The surface covered by this binder lay on a bacterial anti-sigma factor antagonist and was built mostly from helices. Valines, leucines and glycines formed a largely nonpolar patch, interspersed with serine and threonine and bordered by arginines and lysines.

The target sequence: MDLGLESSERDGFSVLAVSGEVDVATVPRLREQLHGLVAAGSTRIIVDLDSVDFLDSTGLGVLVGALKRVRSHDGTLSLVCTQPRIRKVFEVTGLTKVFDLFDSVDEAVAGTEG

The starting design, a 93-residue minibinder: SPPSSNEKKLKLFLDVIVAILPDAYGDYDPEILKALQKLKEKLFDRFKENPKDEELKEAIMDIIKEFAEDHGIDLDDDLEEIIDILLFTYINN

Folding the sequences together gives this model.
């Protein structure tokens, strides 16, 4: 399955909707898109993973790198993920303590404002 | 008690560590990537016999810091905190 990437804007957040498989073959495209958002000045990013079918350690690495980069500009990066199988990847690695996971883009916008 | 279960958890932890360093540093130099694979093998071999040793966290962090210094990787405070969280989760699960 291929990787799909679609960006949009929501209430001052850049929303990147990701679909398909995130693995060693597809992460370069995800990385380039996230780098592009930060380079364009986006400091409030939501990555929507609700259509992702597969996510491995290379995908986690790209997300951590993007989080670190946006934090260096005093920004935020949060995730939308409701699928138990994908959420479990974050739980078993401890990345639920690193990323804020939300059930929807609406909740990510509301929750990130504090 | 099969050592493969604890070895699988150690391998997953090390796979994540090795995956985040190039992206966090922003450098995909093939020599650094090759060195990271060797680091993963070294850490796995050292700790597969005692994957839950009480001093494991400090030892792994010291080895990662030494690797970063030797290869010019900037292990800043934010990255160190993330690695510390991953280590804490690994040791307690």

The binder laid its first and fourth helices across this patch, with two loops reaching the basic residues. All structures and outcomes described here were computed, not measured. Each mutant was made from the best design so far and compared with it.

The first mutant had phenylalanine in place of Tyr28, a loop residue that lay against the target's Arg31 and hydrogen-bonded to it, and leucine in place of Phe88, which grazed the target's Lys97. It came out level in the prediction and was not kept. Phe28 still rested on the arginine, while Leu88 had no lasting contact, suggesting that the tyrosine's hydrogen bond was dispensable.

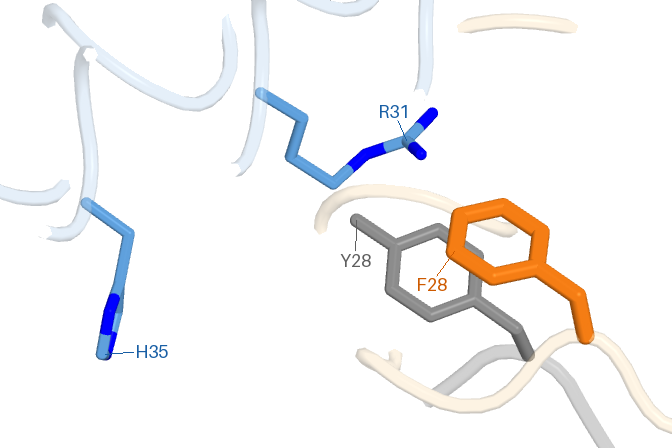
Phenylalanine in place of Tyr28 near the target's Arg31 and His35, with the old side chain gray, the new one orange and target residues blue. Here and below, any dashes link polar atoms that lie close in one sampled model; the description keeps to bonds found in a majority of the models.

In the fourth helix, arginine went in place of Leu79, which leaned on the target's Lys68, and proline in place of Leu86, which covered the target's Thr93 and Leu95. The result was a poorer predicted binder. The pose shifted, Arg79 brought positive charge close to the lysine, and Pro86 only brushed Thr93. Repulsion, lost packing and proline's tendency to break helices could each have contributed.

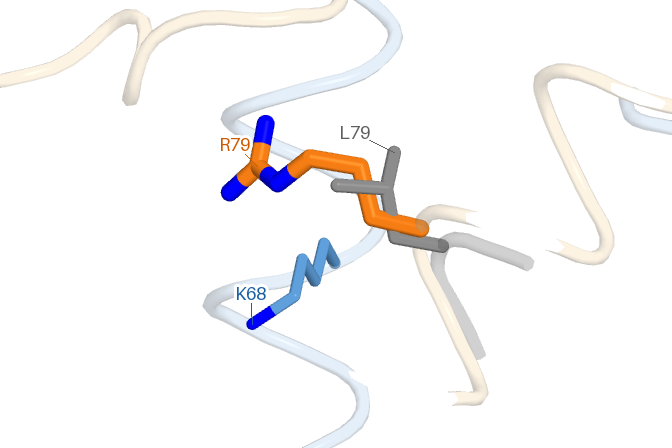
Arginine in place of Leu79, beside the target's Lys68.

Phenylalanine in place of that same Leu86 was paired with valine in place of Ala24, a first-helix residue that skimmed the target's Gly65 and Lys68. This mutant came out far behind in the prediction. Val24 met Lys68 and Phe86 kept the leucine's partners, so the contacts did not explain the loss, though either larger side chain may have crowded the fit.

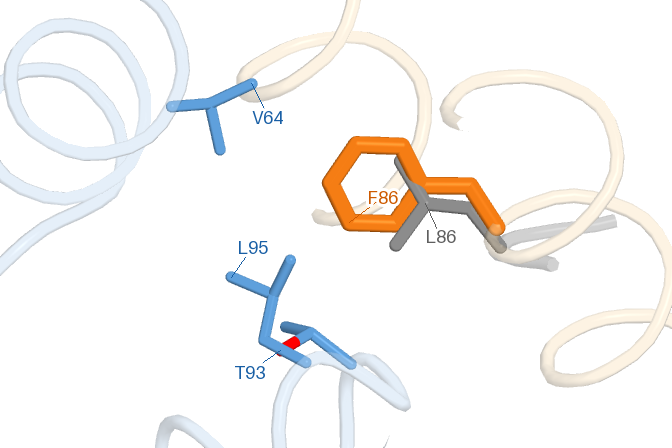
Phenylalanine in place of Leu86, with the target's Val64, Thr93 and Leu95.

The binder's Ala19 lightly touched the target's Ser57, Thr58 and Gly61. Leucine in its place, together with phenylalanine in place of Tyr28 over the target's Arg31, gave a much poorer predicted binder. Leu19 pressed on Ser57 and Thr58, and the hydrogen bond at position 28 was again absent. Since Phe28 had been tolerated earlier, leucine's bulk was the likelier cause.

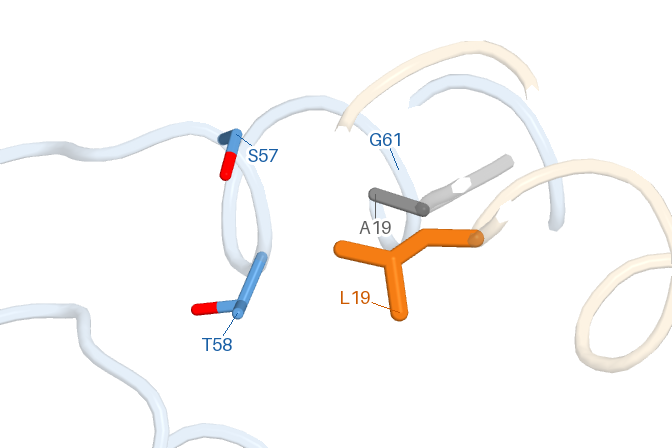
Leucine in place of Ala19, facing the target's Ser57, Thr58 and Gly61.

Phenylalanine in place of Leu79, the residue against the target's Lys68, was tried alone. The prediction put it behind. The ring still touched the lysine, so leucine's shape may simply have suited the space better.

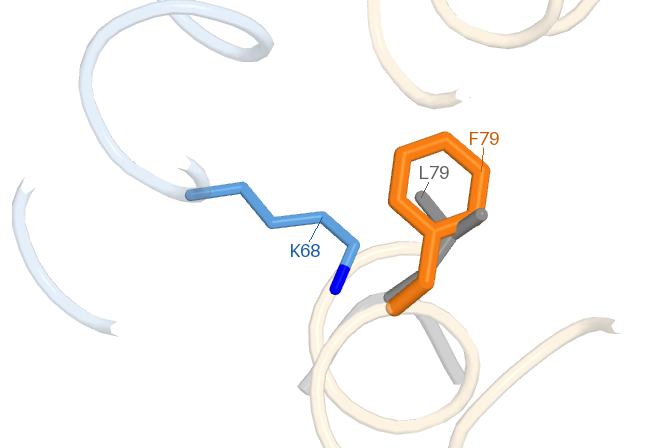
Phenylalanine in place of Leu79, next to the target's Lys68.

Another mutant carried asparagine in place of Ile20, which sat on the target's Gly61 and Val64, and tryptophan in place of Ile85, which sat on its Lys97 and Val98. It fell far behind in the prediction, and no reliable complex emerged. Burying an amide against a nonpolar surface is costly, and an indole needs room; either could have undone the fit.

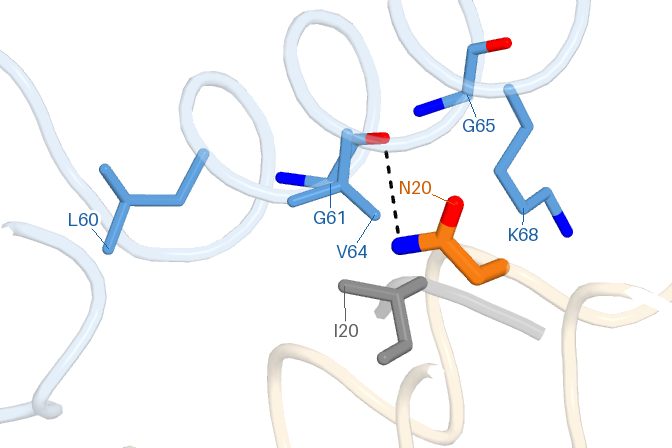
Asparagine in place of Ile20, with the target's Leu60, Gly61, Val64, Gly65 and Lys68.

Glutamate was then put in place of both Ala24 and Leu79, the former just reaching the target's Lys68 and the latter resting on it. This was a poorer predicted binder. Glu79 formed a salt bridge with Lys68, but Glu24 only grazed the target's Arg69, and the binder's Ile20 and Tyr28 lost the target's Gly61 and Arg31, respectively. An exposed ion pair apparently could not repay those losses.

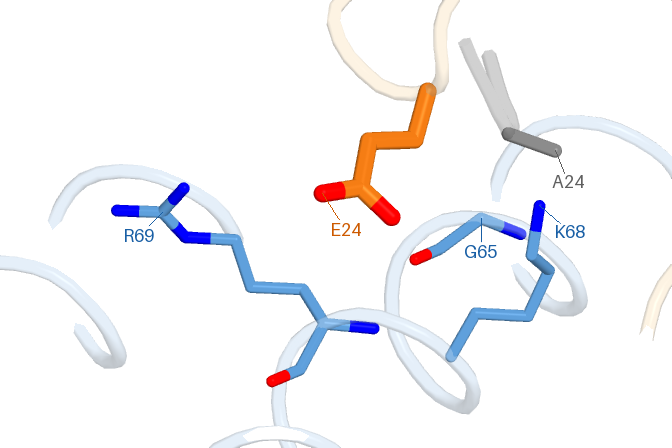
Glutamate in place of Ala24, near the target's Gly65, Lys68 and Arg69.

Arginine in place of Ala19, beside the target's Ser57 and Thr58, came with threonine in place of Ile85, over its Lys97 and Val98. The pair came out behind in the prediction. Arg19 lay on Thr58, Thr85 no longer reached Val98, and the binder's Ile20 left the target's Gly61. Despite new polar contacts elsewhere, the helices probably seated less well.

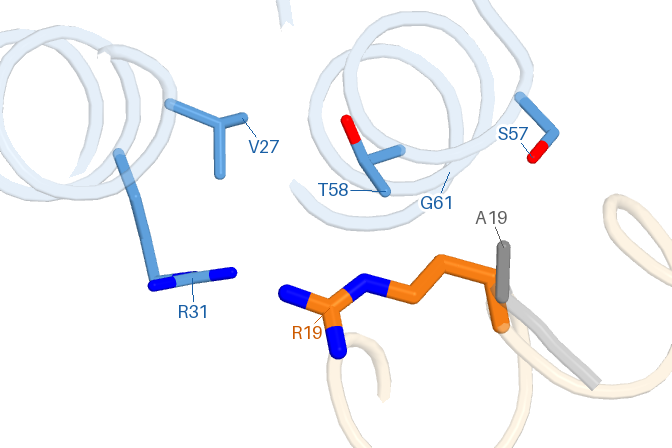
Arginine in place of Ala19, with the target's Val27, Arg31, Ser57, Thr58 and Gly61.

Glutamate in place of Pro3 altered a loop near the binder's amino terminus that had no regular contact with the target. The mutant came out ahead in the prediction and became the best design so far. Glu3 also stayed clear, but the binder's Phe13 now rested on the target's Thr93. Any benefit was presumably indirect.

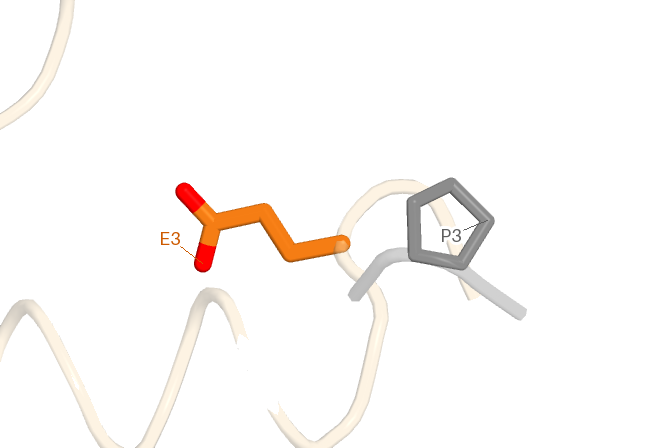
Glutamate in place of Pro3, with the old binder laid onto the new pose and no target residue near enough to draw.

Next came glutamine in place of Phe13, on the target's Thr93, and leucine in place of Ile82, on its Val64 and Val98. A much poorer predicted binder resulted. Gln13 kept Thr93 and hydrogen-bonded to the backbone of the target's Val92, while Leu82 lost Val64. The new bond seemingly did not make up for reduced nonpolar packing at one or both positions.

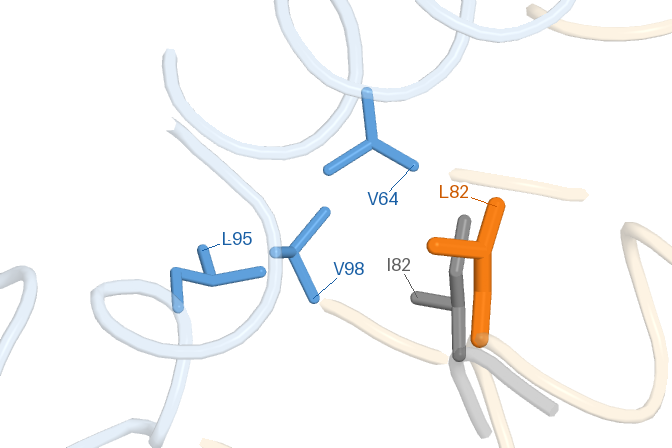
Leucine in place of Ile82, with the target's Val64, Leu95 and Val98.

Glycine in place of Ala19, close to the target's Ser57, Thr58 and Gly61, was combined with isoleucine in place of Lys65, a third-helix residue away from the interface. In the prediction they came out behind. Gly19 only skimmed Gly61 and Ile65 made no lasting contact, leaving the cause unclear.

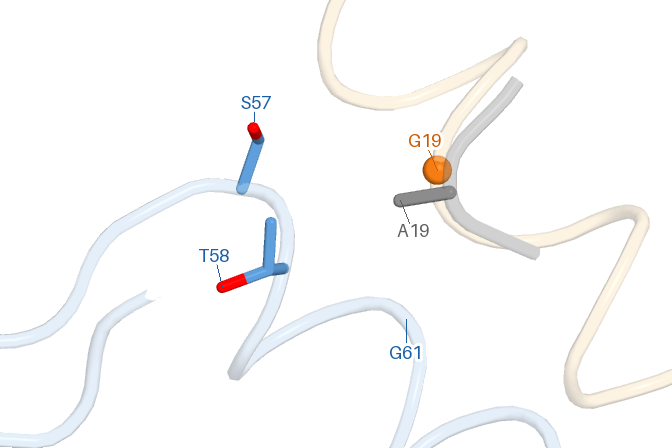
Glycine in place of Ala19, opposite the target's Ser57, Thr58 and Gly61.

Glutamate in place of Lys9 reversed a first-helix charge that had no settled partner on the target. This made a poorer predicted binder. Glu9 found no partner either, and the binder's Phe13 slipped off the target's Thr93, hinting at a small repositioning of the helix.

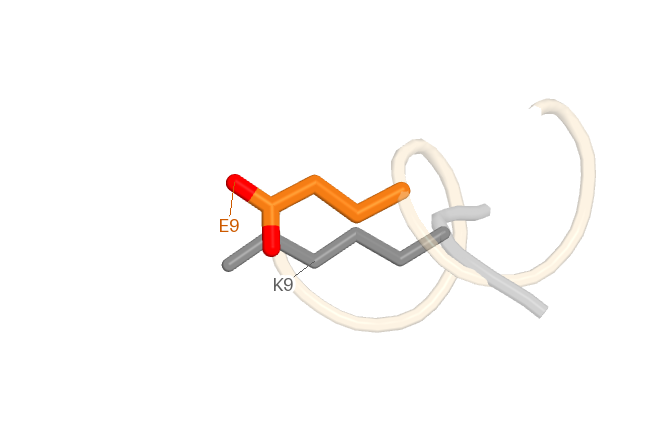
Glutamate in place of Lys9, with no target residue close enough to draw.

Isoleucine in place of Asp78 changed a fourth-helix residue that likewise stood free of the target. It came out behind in the prediction. Ile78 reached the target's Lys68, Arg71 and Ser72, but the binder's Phe13, Leu86 and Thr89 all lost the target's Thr93. Contact at the rim seemed to have been gained at the expense of the nonpolar patch.

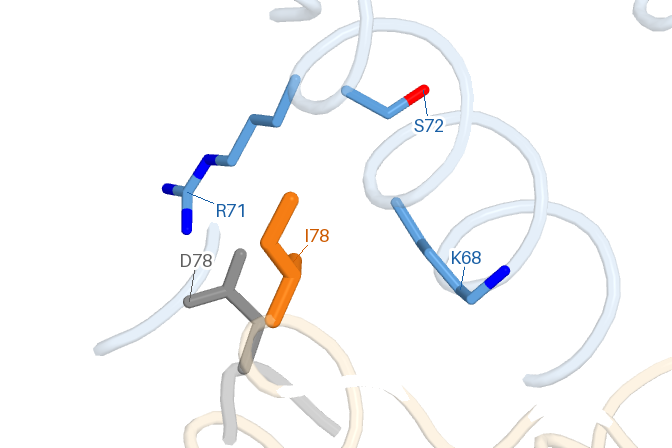
Isoleucine in place of Asp78, with the target's Lys68, Arg71 and Ser72.

The first helix then received alanine in place of Asp15, which brushed the target's Ser57, and leucine in place of Pro22, which had no regular contact. This was a better predicted binder, and both mutations were carried forward. Ala15 and Leu22 only lightly met the target's Ser57 and Thr58. However, the binder's Lys9, Leu12 and Val16 gained the target's Val92, Val89 and Thr93, respectively, while a few other contacts lapsed. Both new residues favor helices, so a more regular helix may have settled differently.

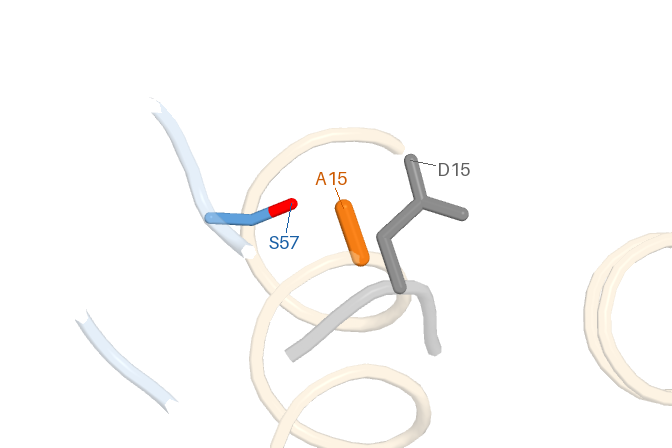
Alanine in place of Asp15, beside the target's Ser57.

Glycine in place of Ala19, by now resting on the target's Ser57, was tried with asparagine in place of Thr89, which lay on the target's Gly94. The prediction placed this mutant ahead, making it the best design so far. Gly19 grazed Ser57 and Gly61, and Asn89 lay against the target's Lys97. The binder's Ala15 gained a backbone hydrogen bond with Ser57, and its Val16 reached the target's Leu95. Glycine may have allowed a closer approach, but it had also appeared in a losing pair, so the credit could not be assigned.

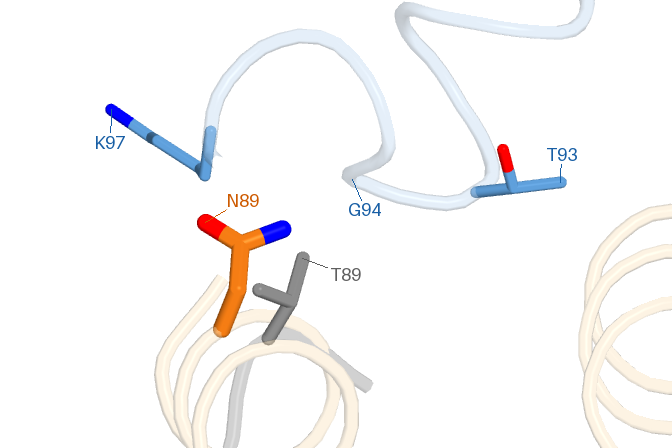
Asparagine in place of Thr89, with the target's Thr93, Gly94 and Lys97.

Glutamate in place of Lys9, now on the target's Val92, accompanied methionine in place of Leu86, on its Gly94, Leu95 and Val98. Predicted binding was about unchanged, and neither was kept. Glu9 retained Val92, while Met86 held only Leu95. The earlier cost of Glu9 apparently depended on context or was offset here.

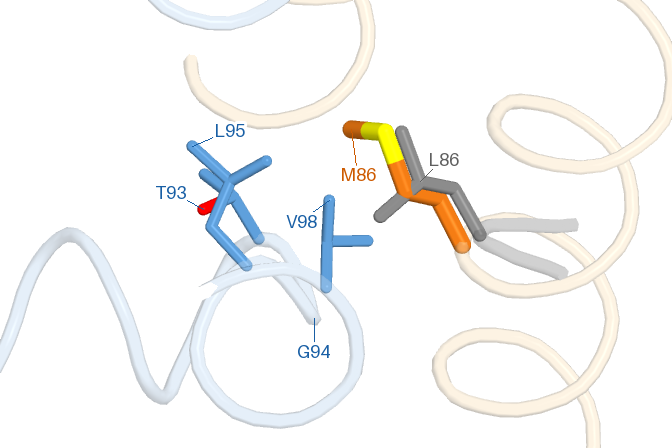
Methionine in place of Leu86, with the target's Thr93, Gly94, Leu95 and Val98.

Glutamine in place of Lys11 and lysine in place of Glu49 involved first- and second-helix residues that did not engage the target. The mutant drew level in the prediction and was set aside. Both new side chains also stayed out of the interface, which probably explained the tie.

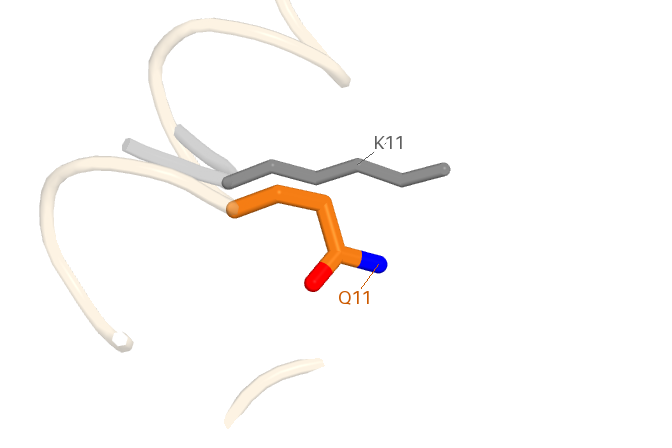
Glutamine in place of Lys11, with no target residue within drawing range.

Glutamate in place of Phe13, on the target's Thr93, was joined by tyrosine in place of Ala15, whose backbone bonded to the target's Ser57. This mutant came out far behind in the prediction. Glu13 stayed on Thr93, Tyr15 lay against Ser57 without the hydrogen bond, and the binder's Leu12 lost the target's Val89 and Thr93. A partly buried charge, a bulky ring or both may have displaced the helix.

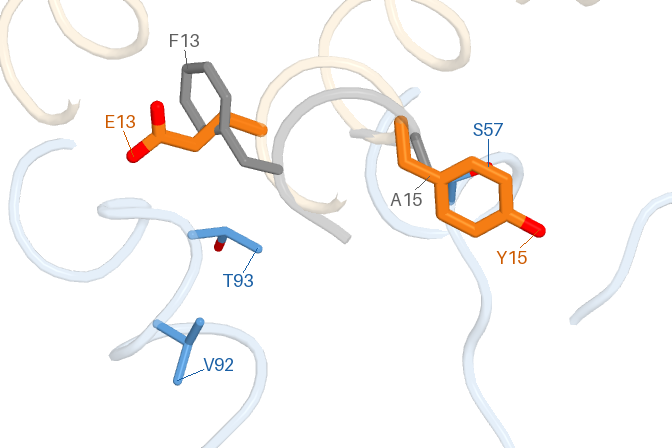
Tyrosine in place of Ala15 and glutamate in place of Phe13, with the target's Ser57, Val92 and Thr93.

Isoleucine in place of Asp78, which now touched the target's Lys68, was paired with glutamate in place of Phe88, which had no steady partner. The mutant was neither a better nor a poorer predicted binder and was not kept. Ile78 again reached the target's Lys68, Arg71 and Ser72, and Glu88 stayed free. The binder's Phe13 once more lost the target's Thr93, so gains and losses may have cancelled.

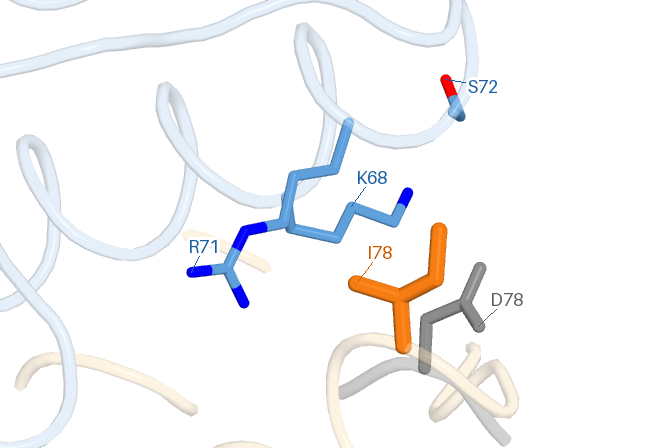
Isoleucine in place of Asp78, alongside the target's Lys68, Arg71 and Ser72.

The best design overall carried Glu3, Ala15, Gly19, Leu22 and Asn89. It was a far better predicted binder than the starting design, with a confidently modelled interface.

Its sequence: SPESSNEKKLKLFLAVIVGILLDAYGDYDPEILKALQKLKEKLFDRFKENPKDEELKEAIMDIIKEFAEDHGIDLDDDLEEIIDILLFNYINN

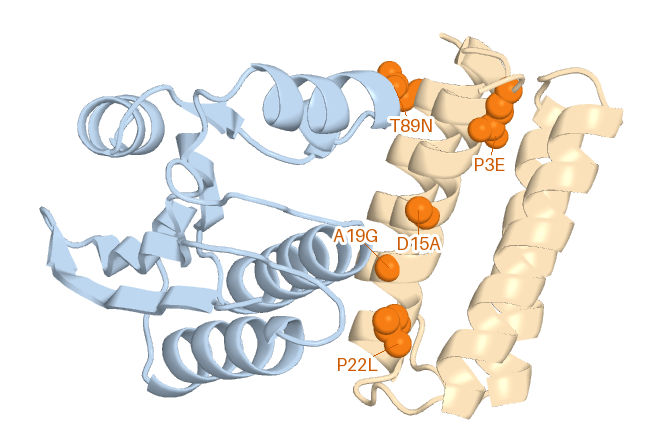
The final complex, with the target pale blue, the binder pale orange and side chains that differ from the start as orange spheres.

On this target, the predictions favored nonpolar side chains at binder positions 12, 13, 16, 20, 82 and 86, covering the target's Val64, Val89, Thr93, Leu95 and Val98. They favored small residues at binder positions 15 and 19, opposite the target's Ser57, and a first helix free of proline at 22. At the basic rim, the preferred design set Asp23 against the target's Arg31 and Arg69, an aromatic residue at 28 against Arg31, and Asp76 against Lys68, with leucine retained at 79 and Asn89 beside the target's Lys97.

The predictions argued against polar residues at binder positions 13 and 20, bulk at 15, 19 and 24, and proline or phenylalanine at 86, although each of these warnings came from paired mutations. Added rim contacts brought no predicted gain when packing on the nonpolar patch was given up.